# Mutating a minibinder against a C-type lectin domain

The target is a C-type lectin domain-containing protein from Papilionoidea.

Target sequence: MSSFRIQVAFLLLFGTLLEAGLPKGFILNKATKNAYKLMYQSATWPVARDTCNELGAHLAVPRSQDEFFFIQKLVRGMHYPSINGTDNKLVVWLGINNLEDYKIWRNIYGEDIKKTGFSTWTGDNGKGFSNAPEEPHCGAIDAANPGLRDYWCHRRQPYICQIDLIRNNQ

Starting binder: DEVDEIIKNFKSDIPEMQKLMKAYVKKYKEKKAKGEKVVKTADEMHDELQKTLKELEEEEKKQ

This is the structural model for those sequences.
């Protein structure tokens, strides 16, 4: 067999592995090249982070308004009877917090969200009035708010894990 | 108004979310028809949605 036929078979197999290789329950968004999984077993923010990492993922990070609305569509599509471990089923963790510096909200990539494609807060959320350790320091999304909300990191909440399938060339 | 816009654009294929929104919208419109104060922000709407969800769950437990 020529090396050309081996190379063609490898390229075809690689392509099908990318599409068929998503872990169970991950939903591809072709526009963002990210895949997302709804996590119904509520967890505190740090446990949610670690659980996503164990799956080879991370907590979801909206980086554009279109991506935020796609993630909100997933939240609105959750089967709420299946959510457990929380009294507030409509708040869903994102990969954003200000725990390192209360004045700077950073995503799990380490980026200040103000320097990304999406940093819109709604109402009094995320406005930097919370300088005390007992204030809400973790970022979330809910089914109604058209932007980010903050929430207390020690509360157990459902969450979304994300896999980045293709890196943006900066 | 922000709440009216959210209600107008709210879509879900999930029956339980549809039921939640129907229950919320009914209460919201009844308050408006009676001249009672309604919430005007998405944050306040979220709190009312969460309360409505808990009420629906309590009704189901009584069945």
């Amino acid at each position: 067999m020529s090396s050309f036929r081996i190379q063609v078979a490898f390229l075809l197999l690689f392509g099908t592995l990318l599409e068929a290789g998503l872990p169970k329950g991950f939903i591809l968004n072709k526009a963002t090249k990210n895949a997302y999984k709804l996590m119904y077993q509520s967890a505190t923010w740090p446990v949610a982070r670690d659980t996503c990492n164990e799956l080879g993922a991370h907590l979801a990070v909206p980086r554009s308004q279109d991506e935020f609305f796609f993630i909100q569509k997933l939240v609105r599509g959750m089967h709420y009877p299946s959510i457990n471990g929380t009294d507030n089923k409509l708040v869903v963790w994102l990969g954003i917090n200000n725990l390192e510096d209360y004045k700077i909200w950073r995503n799990i990539y380490g980026e200040d969200i103000k320097k990304t494609g999406f940093s819109t807060w709604t109402g009094d959320n995320g406005k930097g009035f919370s300088n005390a350790p007992e204030e809400p320091h973790c970022g979330a999304i809910d089914a109604a708010n058209p932007g980010l909300r903050d929430y207390w990191c020690h509360r157990r909440q459902p969450y979304i894990c994300q896999i980045d399938l293709i890196r943006n060339n900066q | 108004d922000e709440v009216d816009e959210i209600i107008k654009n709210f879509k879900s294929d999930i029956p339980e979310m549809q039921k939640l929104m129907k229950a919320y919208v009914k209460k919201y419109k009844e308050k408006k028809a009676k001249g009672e104060k309604v919430v005007k922000t998405a944050d306040e709407m979220h709190d009312e949605l969460q309360k409505t969800l808990k009420e629906l769950e309590e009704e189901e437990k009584k069945q």

Every binding verdict is a prediction from a modeled interface, with structures and outcomes alike computed rather than measured.

## A42S

Tighter or looser binding after A42S?

Prediction: Tighter. On binder helix 3, A42 rests against target N145. Serine keeps that contact and adds a hydrogen bond to it, which probably outweighs binder Q50 no longer leaning on target L90. This mutant becomes the incumbent, the best design so far and the base for further mutations.

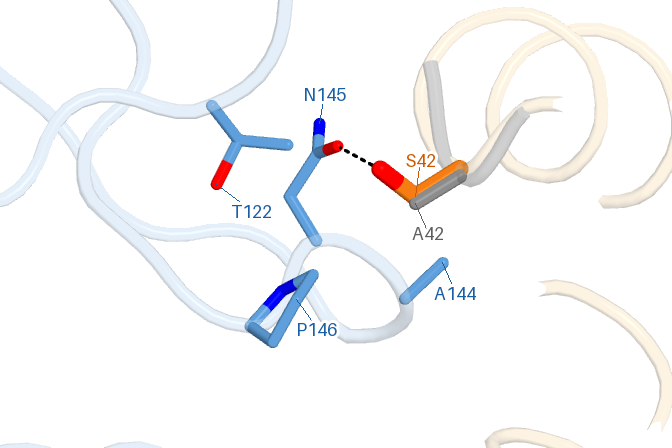
A42S beside target T122 and N145, with the old side chain gray, the new one orange and target residues blue. Here and below, any dashes link polar atoms that lie close in one sampled model; only those that persist from model to model count as bonds in the text.

## M17Q+L53A

Is M17Q+L53A deleterious to binding of the target?

Prediction: Yes, severely. M17 on binder helix 2 lies against target R76, and L53 on helix 3 against target Y80, K89 and L90. The mutant cannot be placed reliably on the target. Both mutations reduce hydrophobic surface, so either could be responsible.

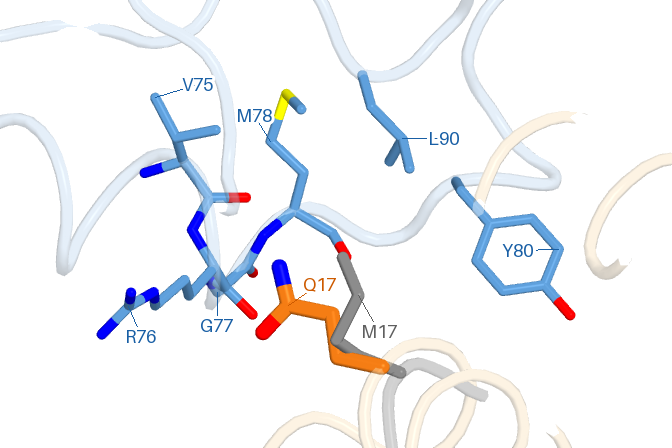
M17Q, overlaid on the incumbent's pose, near target R76, Y80 and L90.

## M45Y+E57R

Would dropping M45Y+E57R from the panel mean missing a better binder?

Prediction: No; binding declines sharply. On binder helix 3, M45 touches target A144 and E57 forms a salt bridge with target K89. No dependable binding arrangement emerges for the mutant. Arginine may repel the lysine, or the tyrosine ring may fit poorly where flexible methionine sat.

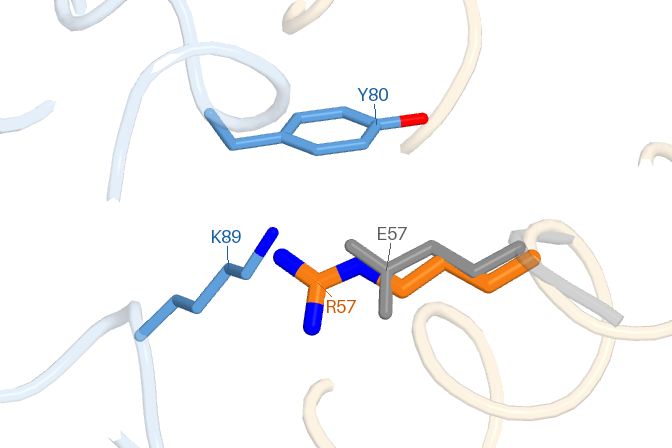
E57R, overlaid on the incumbent's pose, near target Y80 and K89.

## D43W+K54D

Should D43W+K54D be considered a gain-of-binding mutant?

Prediction: No, it loses binding heavily. On binder helix 3, D43 hydrogen-bonds to target N125 and N145, while K54 lies against target D87. The mutant's placement is uncertain. Plausibly, tryptophan crowds a polar site, or the new aspartate is repelled by target D87.

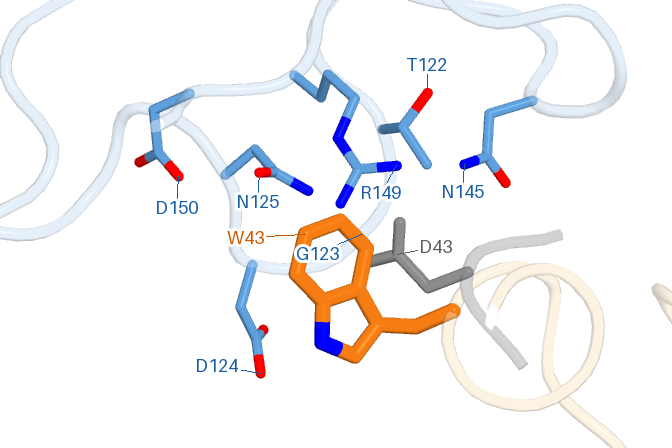
D43W among target N125, N145 and R149.

## N9E+Q50Y

Does N9E+Q50Y raise binding?

Prediction: It doesn't; it lowers it greatly. Position 9 on binder helix 1 only grazes target R76, before and after. On helix 3, Q50 hydrogen-bonds to the target backbone at D87, K89 and L90, whereas tyrosine keeps only the bond to D87. Binder I6, F10 and E16 also lose packing. The rigid ring probably suits this loop less than a flexible polar side chain, though its effect is not isolated.

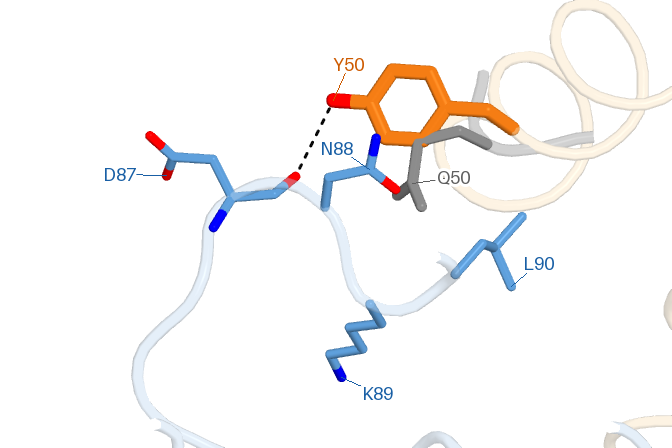
Q50Y beside target D87, N88, K89 and L90.

## H46G+Q50T

Does H46G+Q50T improve binding, or is it a liability?

Prediction: It's a major liability. On binder helix 3, H46 hydrogen-bonds to target N88 and rests on target L90 and D142, a turn away from Q50 and its bonds to the target backbone. The mutant finds no convincing fit. Glycine removes a side chain and may loosen the helix, while threonine may be too short to reach the loop.

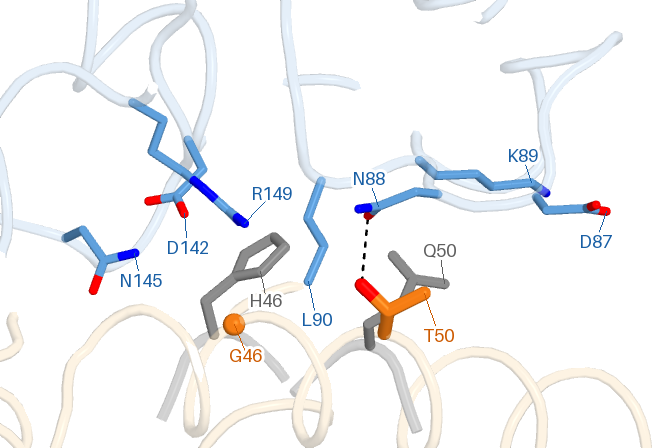
H46G+Q50T near target N88, K89, L90 and D142.

## F10P+D43S

Tighter or looser binding after F10P+D43S?

Prediction: Much looser. F10, in a binder loop, lies against target R76 and A143, and binder D43 bonds to target N125 and N145. Where the mutant would sit is unclear. Proline may reshape the loop as well as removing its aromatic contact, and serine may not reproduce the aspartate's bonds.

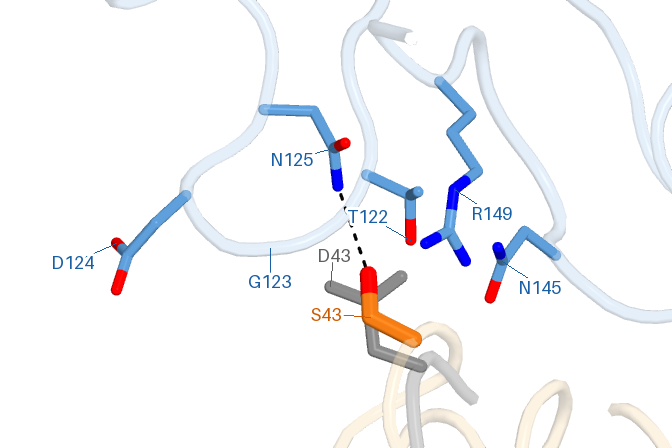
D43S near target N125, N145 and R149.

## I14N+H46M

Is I14N+H46M deleterious to binding of the target?

Prediction: No; it is advantageous. In the binder loop, I14 touches target G77 and H79. Asparagine stays against G77 and hydrogen-bonds to the target backbone at R76 and M78. On helix 3, methionine gives up histidine's bond to target N88, keeps the packing against L90 and D142, and reaches A144.

Nearby contacts shift too: binder K11 bonds to target R76 as binder S12 lets go, and binder E16 and M17 engage target Y80. Satisfying exposed backbone and adding nonpolar contact could both help, but their shares cannot be separated. Both mutations join A42S in the incumbent.

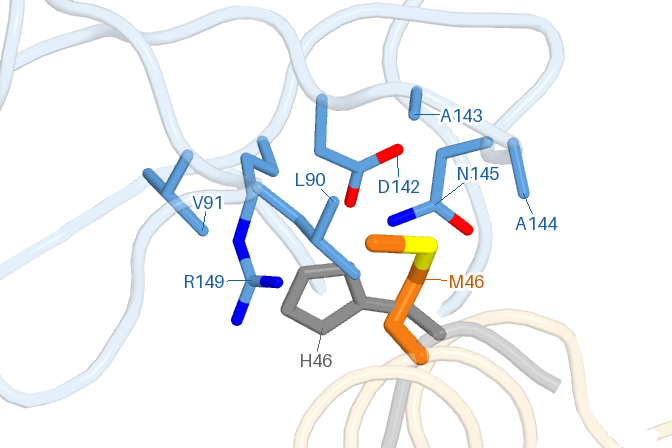
H46M among target L90, D142 and A144.

## E16L+E57N

Would leaving out E16L+E57N mean overlooking a better binder?

Prediction: No; binding falls steeply. E16 on binder helix 2 hydrogen-bonds to the backbone of target Y80 and touches P81, whereas leucine merely rests against Y80. At binder position 57, the shorter, neutral asparagine loses the salt bridge to target K89, and binder L53 also slips off that lysine. Either polar loss could be costly.

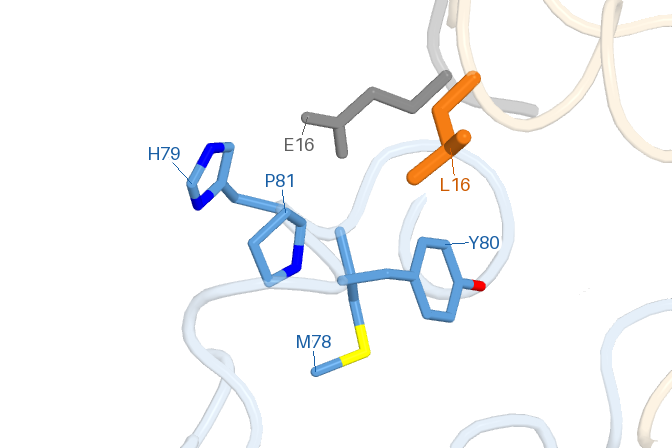
E16L beside target H79, Y80 and P81.

## L20I+L53S

Should L20I+L53S count as a gain-of-binding mutant?

Prediction: No, it loses a great deal of binding. L20 on binder helix 2 and L53 on helix 3 both meet target L90, and L53 also covers target Y80 and K89. Neither replacement keeps a lasting contact. Serine is small and polar, and isoleucine branches closer to the backbone, so both size and shape may matter at this hydrophobic patch.

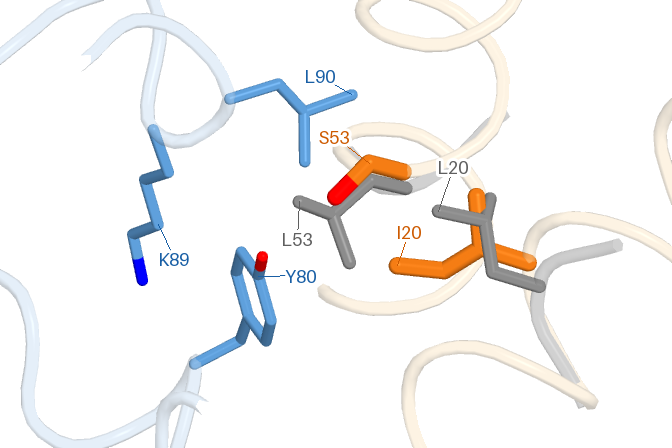
L20I+L53S near target Y80, K89 and L90.

## M17W

Does M17W raise binding?

Prediction: It doesn't; it lowers it sharply. Tryptophan keeps methionine's contacts with target R76 and Y80, reaches A143 and hydrogen-bonds to Y80. However, binder K11 and E16 lose their bonds to target R76 and Y80, and binder L20 leaves target L90. The bulky ring appears to gain its contacts at its neighbors' expense.

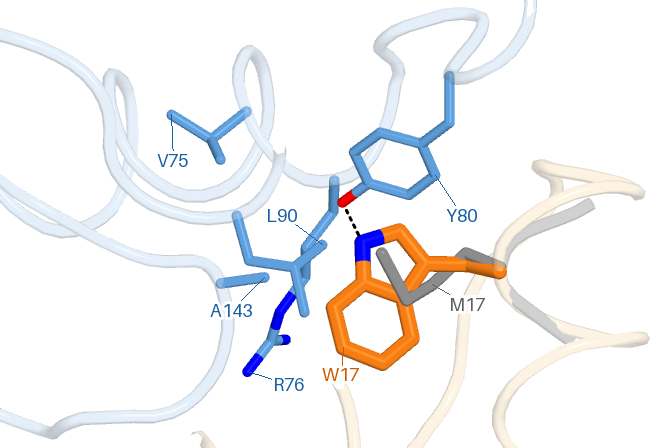
M17W among target R76, Y80 and A143.

## S12A+M46F

Does S12A+M46F improve binding, or is it a liability?

Prediction: It's a serious liability. Binder loop position 12 only brushes target R76 with either residue. Phenylalanine at 46 keeps target L90 and D142 and trades A144 for V91 and R149. Binder N14 shifts a backbone bond from target R76 to G77, binder E16 loses its bond to target Y80, and binder Q50 gains one to target L90. These mixed changes do not clearly explain so large a drop.

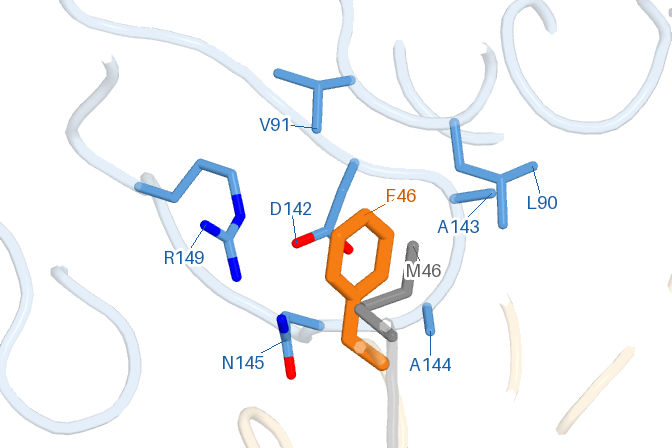
M46F among target L90, V91, D142 and R149.

## L20W+S42Q

Tighter or looser binding after L20W+S42Q?

Prediction: Far looser. The binder docks differently. Its position 20 leaves target L90 for R76, Y80 and A143, while position 42 loses its bond to target N145 and just skims target Y40. Both replacements are larger, and the original arrangement may lack room for one or both.

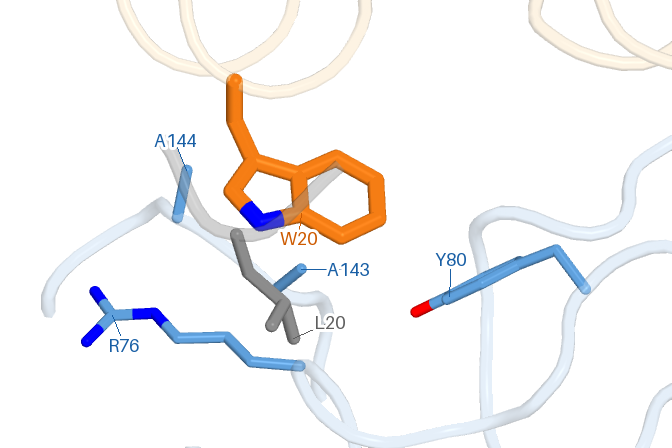
L20W near target R76, Y80 and A143, with the old binder overlaid on the new pose.

## K11L+L49Y

Is K11L+L49Y deleterious to binding of the target?

Prediction: Yes, strongly. K11 in the binder loop bonds to target R76 through its own backbone, and L49 on helix 3 lightly touches target L90 and A144. The mutant has no trustworthy placement. Leucine could in principle keep a backbone bond, so crowding by tyrosine is possible, but the contacts leave the cause open.

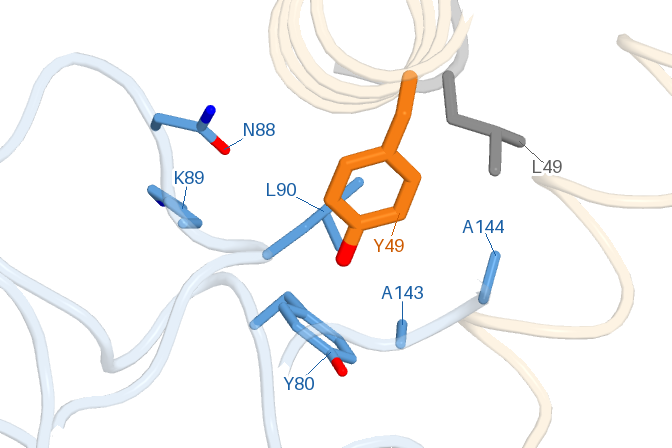
L49Y, overlaid on the incumbent's pose, near target L90 and A144.

## I6K

Would dropping I6K from the panel mean missing a better binder?

Prediction: No; binding declines. I6 on binder helix 1 grazes target A144 and P146. Lysine gains a hydrogen bond to target N145, but binder D43 loses its own bond there and binder M46 leaves target A144. The new bond seems a poor trade for a nonpolar side chain beside alanine and proline.

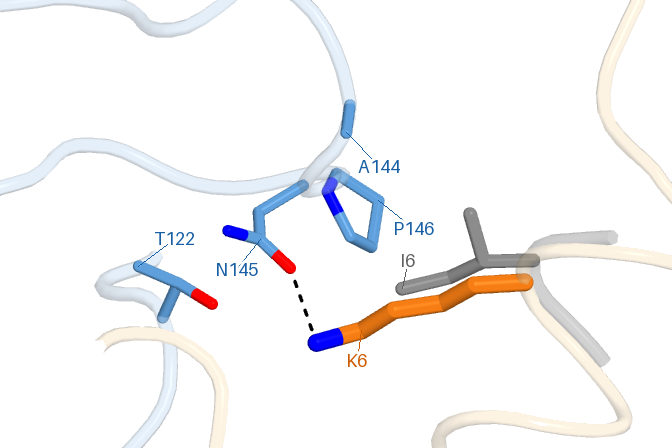
I6K beside target A144, N145 and P146.

## K26R

Should K26R be considered a gain-of-binding mutant?

Prediction: No, binding is about the same. This position on binder helix 2 makes no sustained target contact with either residue, and the positive charge is preserved, which probably explains the indifference. The incumbent keeps K26.

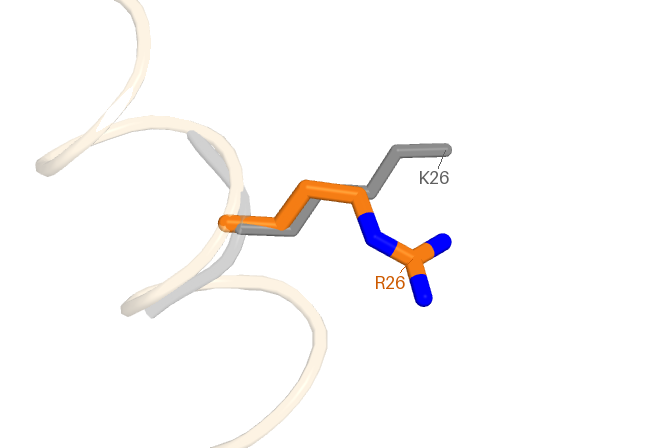
K26R, with no target residue close enough to draw.

## E2Y+Q50E

Does E2Y+Q50E raise binding?

Prediction: It does. E2 on binder helix 1 hardly reaches target T122, whereas tyrosine hydrogen-bonds to both T122 and N145. Glutamate at binder position 50 keeps the contact with target N88 and the bond to the K89 backbone, and adds packing and a backbone bond at L90.

Binder S42 also settles against target T122, although binder D43 and M46 lose contacts with target N145 and A144, respectively. Better anchoring on either target loop could account for the gain. Both mutations enter the incumbent.

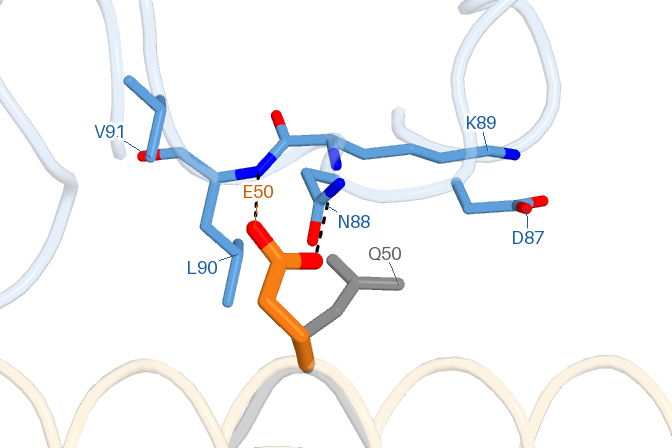
Q50E beside target N88, K89 and L90.

## I6Y+E16I

Does I6Y+E16I improve binding, or is it a liability?

Prediction: It's a large liability. Tyrosine at binder position 6 keeps target A144 but loses P146. Isoleucine at 16 lies against target Y80 and P81 but cannot make glutamate's hydrogen bonds to H79 and the Y80 backbone. Binder Y2 and K11 also lose bonds to target T122 and R76. As in the mutant containing E16L, packing may be a poor substitute for polar contacts.

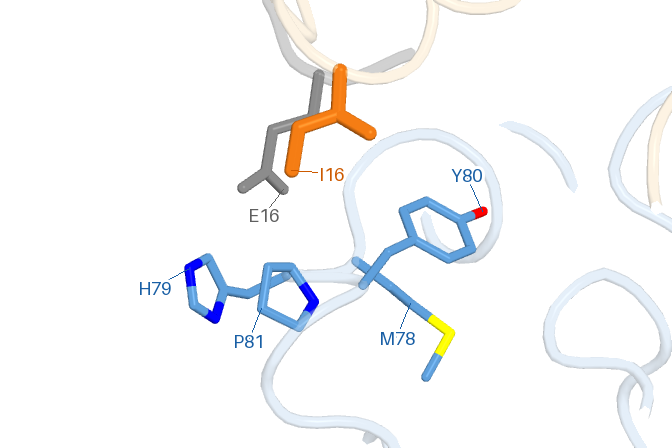
E16I beside target H79, Y80 and P81.

## Y2F+I6T

Tighter or looser binding after Y2F+I6T?

Prediction: Looser. Lacking tyrosine's hydroxyl, binder F2 loses the bonds to target T122 and N145 and rests on P146 instead. Binder T6 keeps target A144 but not P146, and binder S42 loses its bond to target N145. The hydroxyl probably matters, though the smaller, more polar threonine may share the blame.

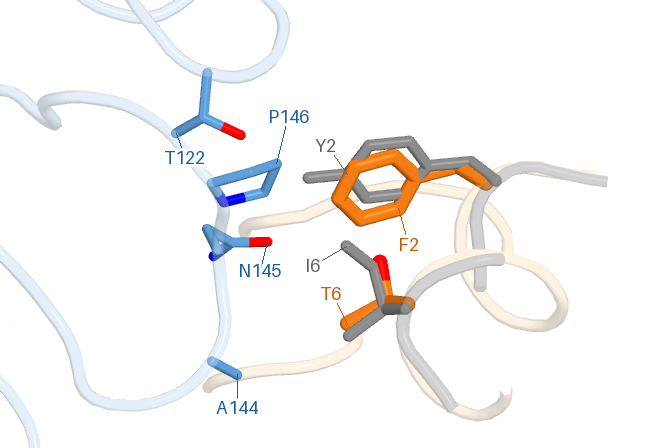
Y2F+I6T near target T122, A144, N145 and P146.

## Which design comes out best?

The last incumbent, A42S+I14N+H46M+E2Y+Q50E, is predicted to bind far better than the starting design, and its interface is modeled with confidence.

Final binder: DYVDEIIKNFKSDNPEMQKLMKAYVKKYKEKKAKGEKVVKTSDEMMDELEKTLKELEEEEKKQ

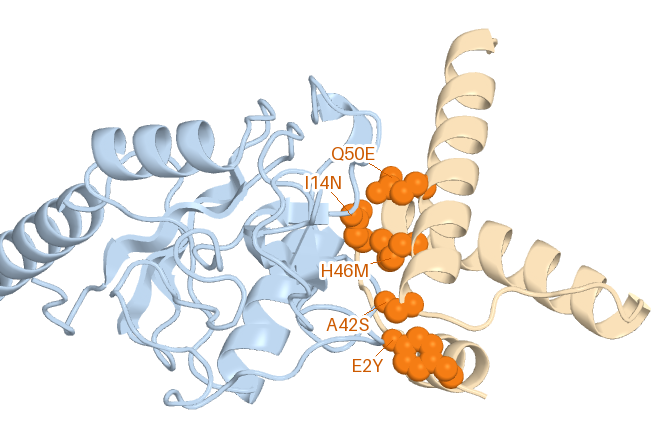
The whole final complex, with the target pale blue, the binder pale orange and side chains that differ from the start as orange spheres.

## What does this target want from a binder?

The predictions favor hydrophobic packing around target Y80 and L90, bordered by hydrogen bonds to the target's loops. Most mutations come in pairs, so most single-position preferences are inferences.

For packing, they favor medium-sized nonpolar side chains: binder M17 against target R76 and Y80, and binder L20, M46 and L53 around target L90. Binder F10 lays an aromatic ring against target R76, and binder I6 covers target A144 and P146.

For the target's exposed backbone, they favor polar side chains: binder N14 for target R76 and M78, binder E16 for target Y80, and binder E50 for target K89 and L90. Hydroxyls on binder Y2 and S42 suit target T122 and N145, while the acids at binder positions 43 and 57 pair with target R149 and K89, respectively.

The predictions disfavor tryptophan at binder position 17 and lysine at 6, even though each makes a new hydrogen bond. The paired mutants also argue against large rings at binder positions 20, 43, 46, 49 and 50, small residues at 53, nonpolar residues at 16, and removing the acid at 57 or the hydroxyl at 2.